Nanobody design against a SnoaL-like domain

The target is a SnoaL-like domain-containing protein, and the sequence used here may be just one domain of it. The site spans a short stretch of helix, several strand residues and the loops around them, mixing aromatic side chains with many charged ones, mostly acidic.

Target sequence: MSDAIRQWMEKYITAWTTNKPEDIRALFTEDAVYATRPYDPDAWRGHEQIVERWLTAADEPDEWTFEWSPLGSDGDLHFVQGRTTYLGDRPSYENLWVVRLGPAGRATAFTEWFMERKA

Starting nanobody (VHH): DVQLVESGGGLVQPGGSLRLSCAASESISNIYALAWYRQGPGEQRELVAVINSGGGTKYADSVKGRFTISRDNAKNMVYLLMSNLRPEDTAVYYCNRINWDPWGQGTQVTVSS

Folding the sequences together gives this model.
């Protein structure tokens, strides 16, 4: 477990909380790919698209909590297991985040796997 | 890939209500965000409402307070409840992922006295 993935996850949680374009861009390289599912035909490519799509569907602060731990890594490829809980009767999720880190600790690729938690 | 089929459109008088439905061919619990768009006569398609996987919603200013988007992951359905309809809400309504191509056939909503 490298400090790089822990620092990246802290930056991700910051961006998720602030929803500021500069915080979102700081997570990714210029040409990064953000996939919201495995084999995503609709992946977001590059800073402009990532920022636009993130903000279009952004969670509001204080509506969610997130628990996570590093699951493993292989070189620059990192796996993070998590659990996202939303307020009220909203769906909750268990997550597997696949992050490929590149220069300056920015992701070149990020894939969210998420599975709705049933009671 | 997930197929999304719109239904529930129709003719309604001003001030009336309709509920649009969007049926998915696969589990929508794996889809980060779903949205309703509309395209009026001679207009560009516009985003009307978004719902993300966590149930957070966003609305276009023109429909805020009148329209409600919801999702039912168990039924693989997304809904748009439209209230206090106005003639300017007349459009073909589409359900889709954010900025995804291709588009379905949509469902026509006509608000006319």
């Amino acid at each position: 477990m490298s400090d790089a993935i822990r620092q990246w996850m802290e930056k991700y949680i910051t961006a998720w909380t602030t929803n500021k374009p500069e915080d979102i861009r700081a997570l990714f390289t210029e040409d990064a790919v953000y996939a919201t599912r495995p084999y995503d035909p609709d992946a977001w490519r590059g800073h402009e698209q990532i920022v636009e799509r993130w903000l279009t569907a952004a969670d509001e602060p204080d509506e969610w909590t997130f628990e996570w731990s590093p699951l493993g890594s292989d070189g620059d490829l990192h796996f993070v297991q998590g659990r996202t809980t939303y307020l009220g009767d909203r769906p909750s999720y268990e997550n597997l985040w696949v992050v490929r880190l590149g220069p300056a600790g920015r992701a070149t690729a990020f894939t969210e796997w998420f599975m709705e938690r049933k009671a | 890939d997930v197929q999304l089929v719109e239904s529930g459109g129709g003719l309604v008088q001003p001030g009336g209500s309709l509920r649009l439905s969007c049926a998915a061919s696969e589990s929508i619990s794996n889809i980060y965000a779903l949205a309703w768009y509309r395209q009026g006569p001679g207009e560009q398609r516009e985003l009307v409402a978004v719902i993300n996987s966590g149930g957070g919603t966003k609305y276009a200013d023109s429909v805020k307070g009148r329209f409600t988007i919801s999702r039912d992951n168990a039924k693989n359905m997304v809904y748009l409840l439209m209230s206090n309809l106005r003639p300017e809400d007349t459009a073909v309504y589409y359900c889709n992922r954010i900025n995804w191509d291709p588009w379905g056939q949509g469902t026509q909503v006509t608000v006319s006295s």

Residues are numbered sequentially along each chain, with no antibody numbering scheme. All structures and binding effects here are computed, not measured, and may be mistaken.

In the starting model, the nanobody's CDR1 rests S29 against target E116 and Y32 against target T36, W44 and A57. In CDR2, N52 hydrogen-bonds to target A57 and D59, S53 meets target Y93, and K58 pairs with target E60. In CDR3, R97 pairs with target D40, I98 lies on the helix, and W100 sits on a loop. Each step makes one edit to the incumbent, the best design so far, and is judged against it.

Step 1 is G54H, in CDR2, and predicted binding is greatly reduced. The glycine only grazes target Y86, R90, P91 and Y93, and the histidine variant cannot be placed with confidence. Light contact need not mean spare room: an imidazole ring may crowd these residues or disturb the loop.

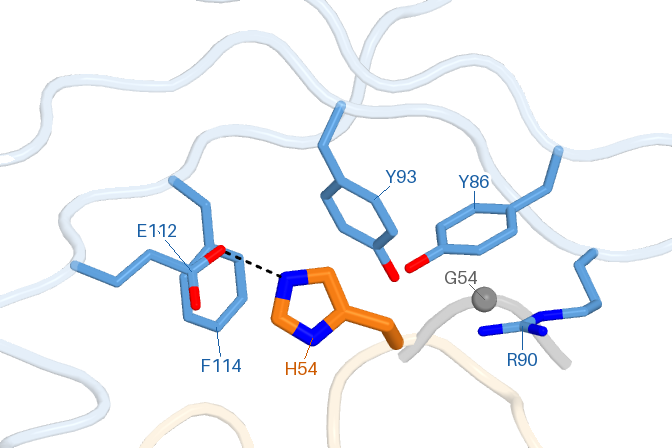
G54H beside target Y86, R90, Y93, E112 and F114, with the old side chain gray, the new one orange and target residues blue. Here and below, any dashes link polar atoms that lie close in one sampled model; only those that persist from model to model count as bonds in the text.

In step 2, I98V in CDR3 is predicted to diminish binding. Isoleucine lies against target R53 and T56, while valine, one carbon shorter, reaches only T56. The lost packing on the helix is the likely cost.

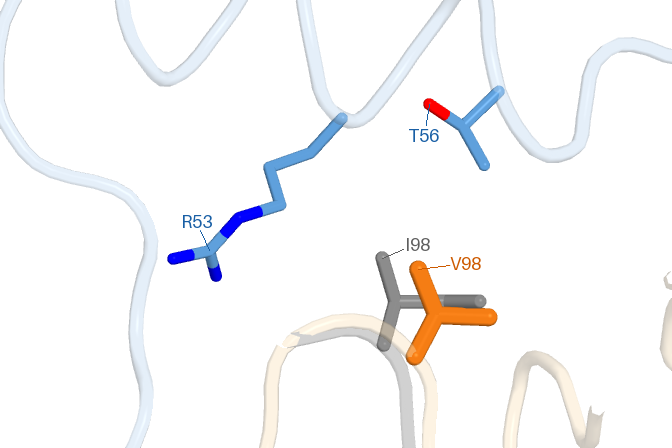
I98V with target R53 and T56.

Step 3 tries I98Y, and computed binding goes down sharply. No reliable pose emerges to show what replaces the contacts with target R53 and T56. A broad, rigid ring may fit poorly where the aliphatic chain sat.

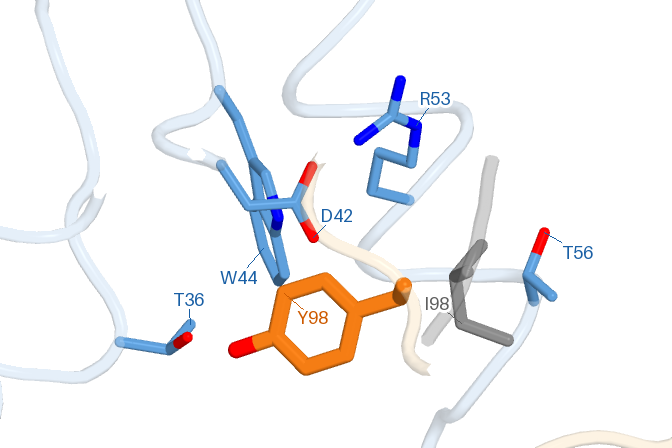
I98Y laid onto the earlier pose, with target T36, D42, W44, R53 and T56.

With G56K in CDR2, step 4 is expected to give a much weaker binder. The glycine just brushes target R90, and the variant's placement is uncertain. Lysine might be repelled by that arginine, or the loop might not accommodate a side chain here.

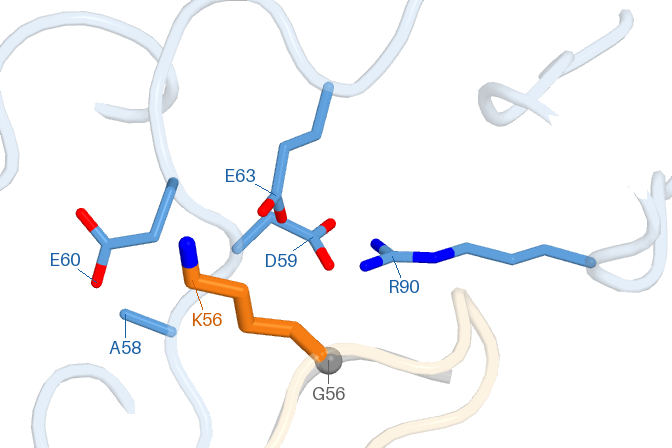
G56K laid onto the earlier pose, with target A58, D59, E60, E63 and R90.

Step 5 makes W100K in CDR3, and the modelled interface deteriorates. Tryptophan rests on target P41 and D42; lysine keeps only D42, adding a salt bridge to it. Elsewhere, binder R97 also pairs with D42 and binder Y32 gains a hydrogen bond to the backbone of target A57, but framework N73 loses its bond to target E116. The new polar contacts apparently do not repay the losses.

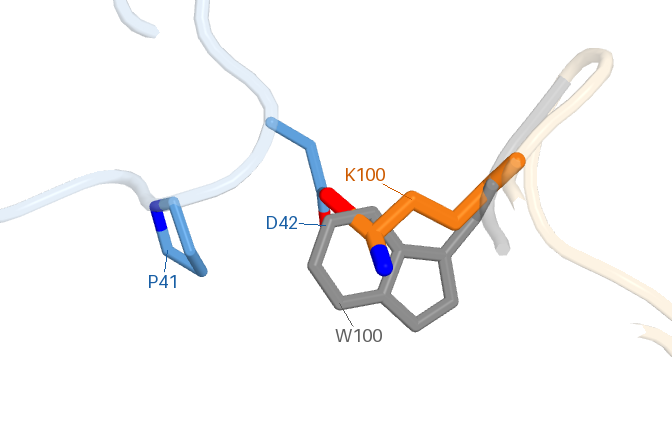
W100K with target P41 and D42.

At step 6, G54W is predicted to diminish binding severely. Glycine's faint contacts with target Y86, R90, P91 and Y93 give way to a complex with no dependable pose. As with histidine, the ring is probably more than this spot can hold.

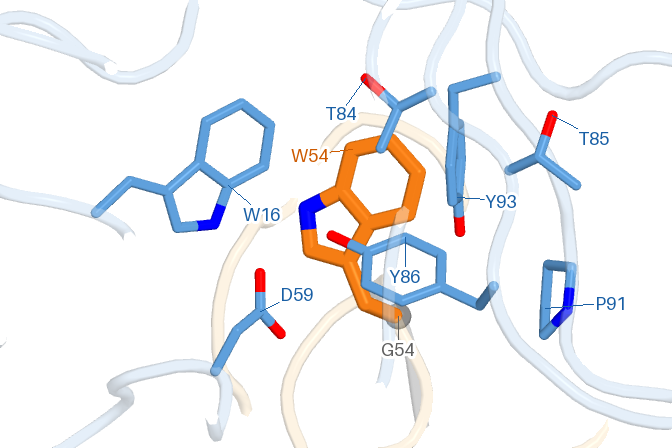
G54W laid onto the earlier pose, with target W16, D59, Y86, P91 and Y93 among the residues shown.

Step 7 is I98M, and predicted binding is improved. In place of isoleucine's packing on target R53 and T56, methionine lies against target A57 and makes a backbone hydrogen bond to R53. A long, flexible, unbranched chain plausibly follows the helix surface better than short valine or rigid tyrosine can. This design becomes the incumbent.

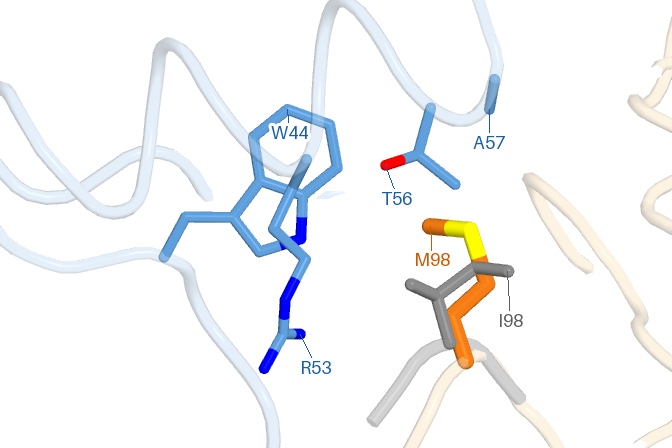
I98M with target W44, R53, T56 and A57.

Computed binding goes down in step 8, with S29T in CDR1. Threonine touches target E116 just as serine does, and binder M98 gains packing on target R53. However, the incumbent's salt bridge between binder E26 and target R37 is lost, as is the packing of binder N52 on target A57. The added methyl group may shift the nanobody enough to loosen contacts some way off.

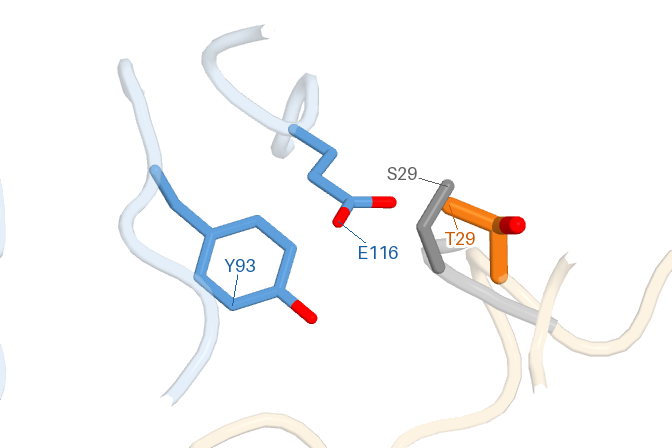
S29T with target Y93 and E116.

Step 9 brings G56D, and the modelled interface deteriorates badly. Aspartate could in principle pair with target R90, which the glycine skims, but no trustworthy pose is found. Since both charges fare poorly here, a need for glycine's small size or backbone freedom is a likelier explanation than charge.

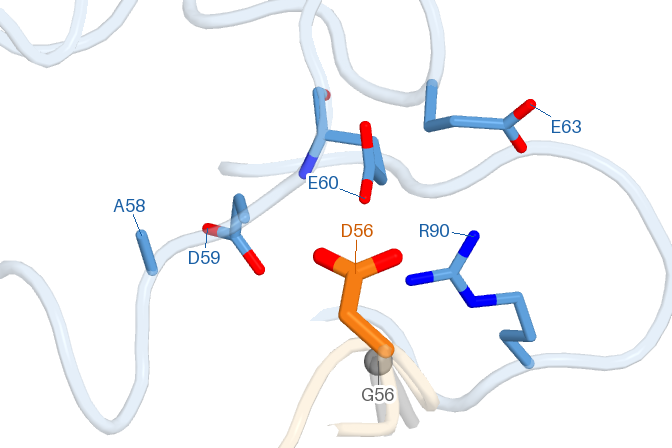
G56D laid onto the earlier pose, with target A58, D59, E60, E63 and R90.

In step 10, G54N leaves predicted binding far lower. Asparagine often substitutes for glycine in turns, yet here the variant has no well-defined position on the target. The trouble near target Y86, R90, P91 and Y93 seems to extend beyond large rings.

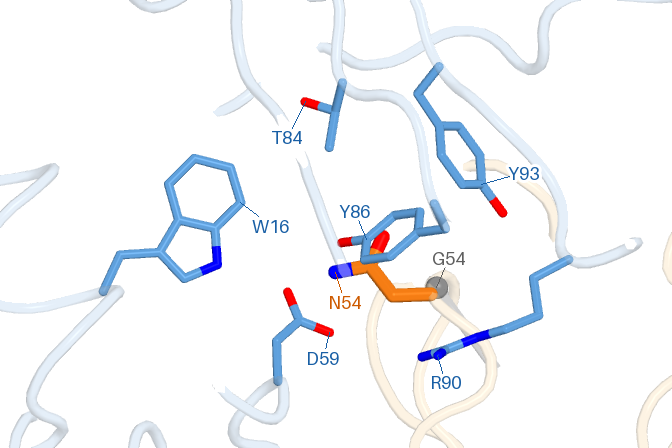
G54N laid onto the earlier pose, with target W16, D59, T84, Y86, R90 and Y93.

G54Y, at step 11, is expected to make a far weaker binder. A tyrosine might in principle stack with target Y86 or Y93, which glycine hardly touches, but the pose is too uncertain to support any such contact.

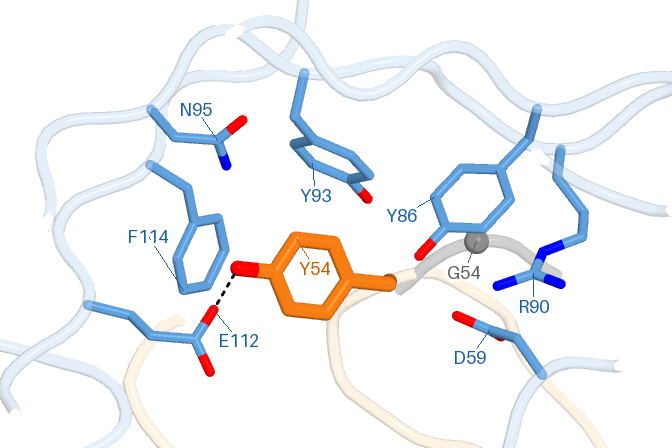
G54Y with target D59, Y86, R90, Y93 and F114 among the residues shown.

Step 12 makes N30W in CDR1, and computed binding drops steeply. The asparagine has only marginal contact with target F114, and the variant cannot be positioned reliably. The indole may be too bulky, though no modelled contacts establish the cause.

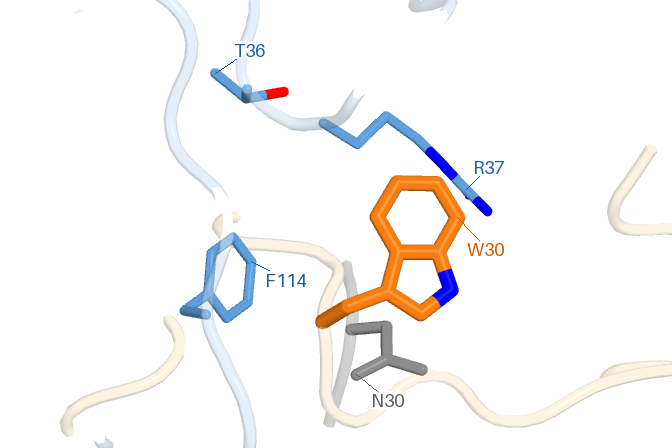
N30W laid onto the earlier pose, with target T36, R37 and F114.

With G54D in step 13, predicted binding is again greatly reduced. Target R90, at the edge of glycine's reach, offers an opposite charge, but the complex is left without a credible pose. Aspartate does no more to rescue this position than its neutral counterpart, asparagine.

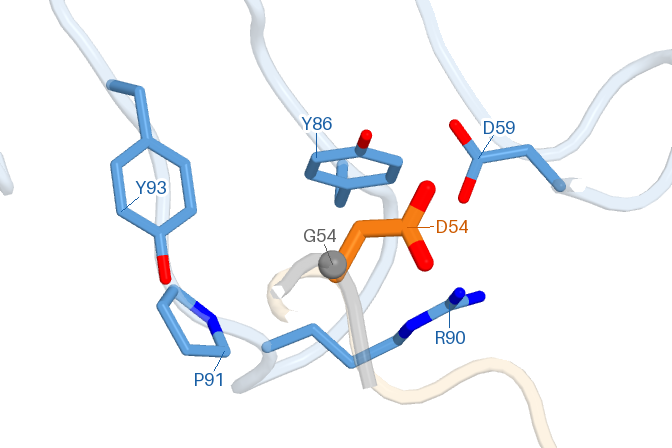
G54D laid onto the earlier pose, with target D59, Y86, R90, P91 and Y93.

Step 14 tries G54T, and the modelled interface deteriorates severely. Even this modest side chain leaves the pose unresolved. Aromatic, polar and acidic replacements all share that result, suggesting that the loop needs either glycine's backbone angles or its close approach to target Y86, R90, P91 and Y93.

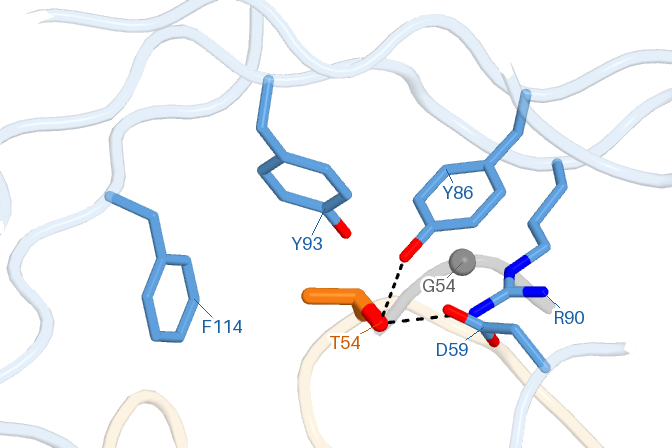
G54T with target D59, Y86, R90, Y93 and F114.

At step 15, S29V is predicted to diminish binding greatly. Serine sits against target E116, whereas the valine variant has no convincing placement. Threonine and valine both branch next to the backbone, which may be unwelcome here, and valine also removes the hydroxyl beside an acidic residue.

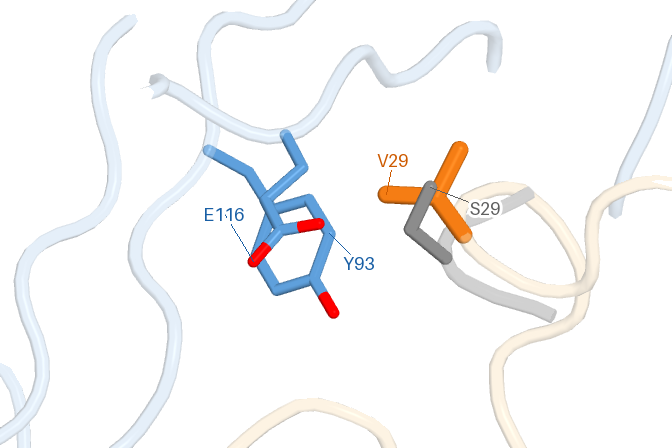
S29V laid onto the earlier pose, with target Y93 and E116.

Step 16, K58N in CDR2, sends computed binding far down. In the incumbent, the lysine lies along target T56 and A58; with asparagine, the pose is in doubt. The shorter, neutral side chain probably gives up that packing, along with a positive charge suited to an acidic neighborhood.

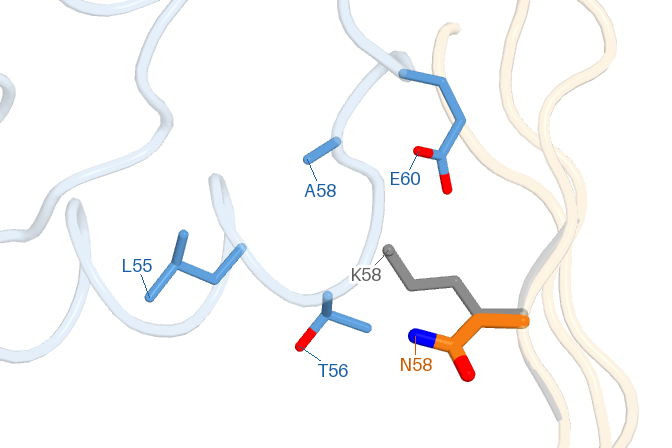
K58N laid onto the earlier pose, with target L55, T56, A58 and E60.

In step 17, S53P in CDR2 is expected to yield a much weaker binder. Serine packs against target Y93 and makes a backbone hydrogen bond to it, and the proline variant cannot be confidently docked. Proline lacks a backbone NH and restricts the chain, either of which could undo that arrangement.

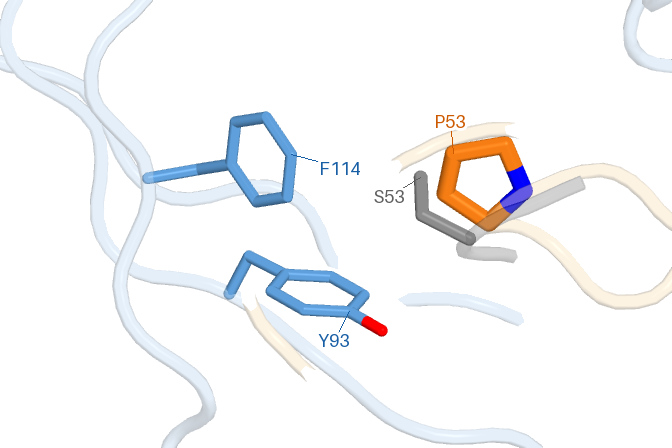
S53P laid onto the earlier pose, with target Y93 and F114.

Step 18 is S53R, which is predicted to boost binding. Arginine keeps both kinds of contact with target Y93, extends over target F114 and forms a salt bridge with target E112. Elsewhere, binder Y32 gains packing on F114, binder N52 a hydrogen bond to the backbone of target A58, and binder M98 packing on the target's own R53. Arginine seems well matched to an aromatic surface with an acid at its far end. The edit joins I98M in the incumbent.

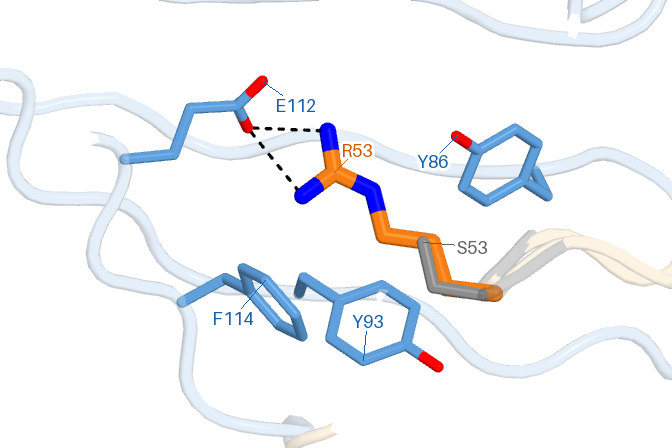
S53R with target Y86, Y93, E112 and F114.

With W100N in step 19, the modelled interface improves. In this incumbent the tryptophan no longer rests on target P41 and D42 and only grazes target R53, whereas asparagine sits against D42. A compact polar residue may suit this acidic loop better than an underused ring or a long lysine, although lysine was tried in an earlier background. The edit is kept.

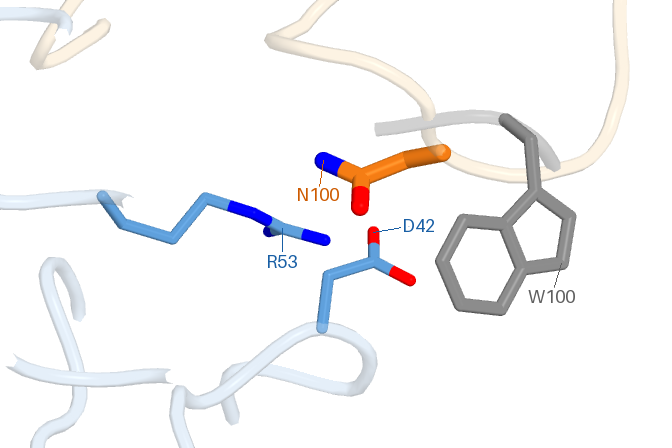
W100N with target D42 and R53.

The best design overall carries S53R, I98M and W100N. It is predicted to bind much more strongly than the starting nanobody, and its interface is modelled with confidence.

Final nanobody: DVQLVESGGGLVQPGGSLRLSCAASESISNIYALAWYRQGPGEQRELVAVINRGGGTKYADSVKGRFTISRDNAKNMVYLLMSNLRPEDTAVYYCNRMNNDPWGQGTQVTVSS

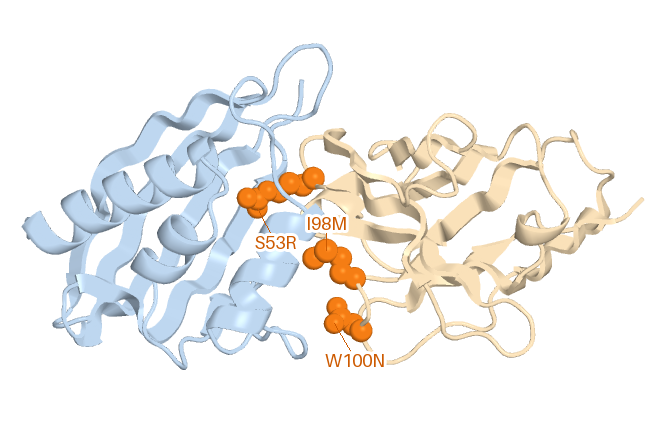
The final complex, with the target pale blue, the nanobody pale orange and the side chains that differ from the start as orange spheres.

Against this target, the predictions favor a long, positive side chain at binder position 53, covering target Y93 and F114 and reaching E112. At 98 they favor flexible, hydrophobic methionine, which in the final model lies on target W44, T56 and A57, and at 100 a compact, neutral polar residue beside target D42. Around these, binder Y32 supplies aromatic packing on target T36, W44, A57 and F114, and binder N52 hydrogen-bonds to target A57, A58 and D59. Binder E26 pairs with target R37, binder R97 with target D40 and D42, and binder N73 bonds to target E116, though none of these retained residues was varied.

The predictions also favor keeping the binder's glycines at 54 and 56, the first of which ends with a backbone hydrogen bond to target R90. They prefer small, unbranched serine at 29 and long lysine at 58, which finally bonds to the backbone of target L55. They disfavor proline at 53, valine or tyrosine at 98, lysine at 100 and tryptophan at 30. In these models, extending a residue that already makes good contact can pay, while adding side chains to the lightly touching CDR2 glycines does not.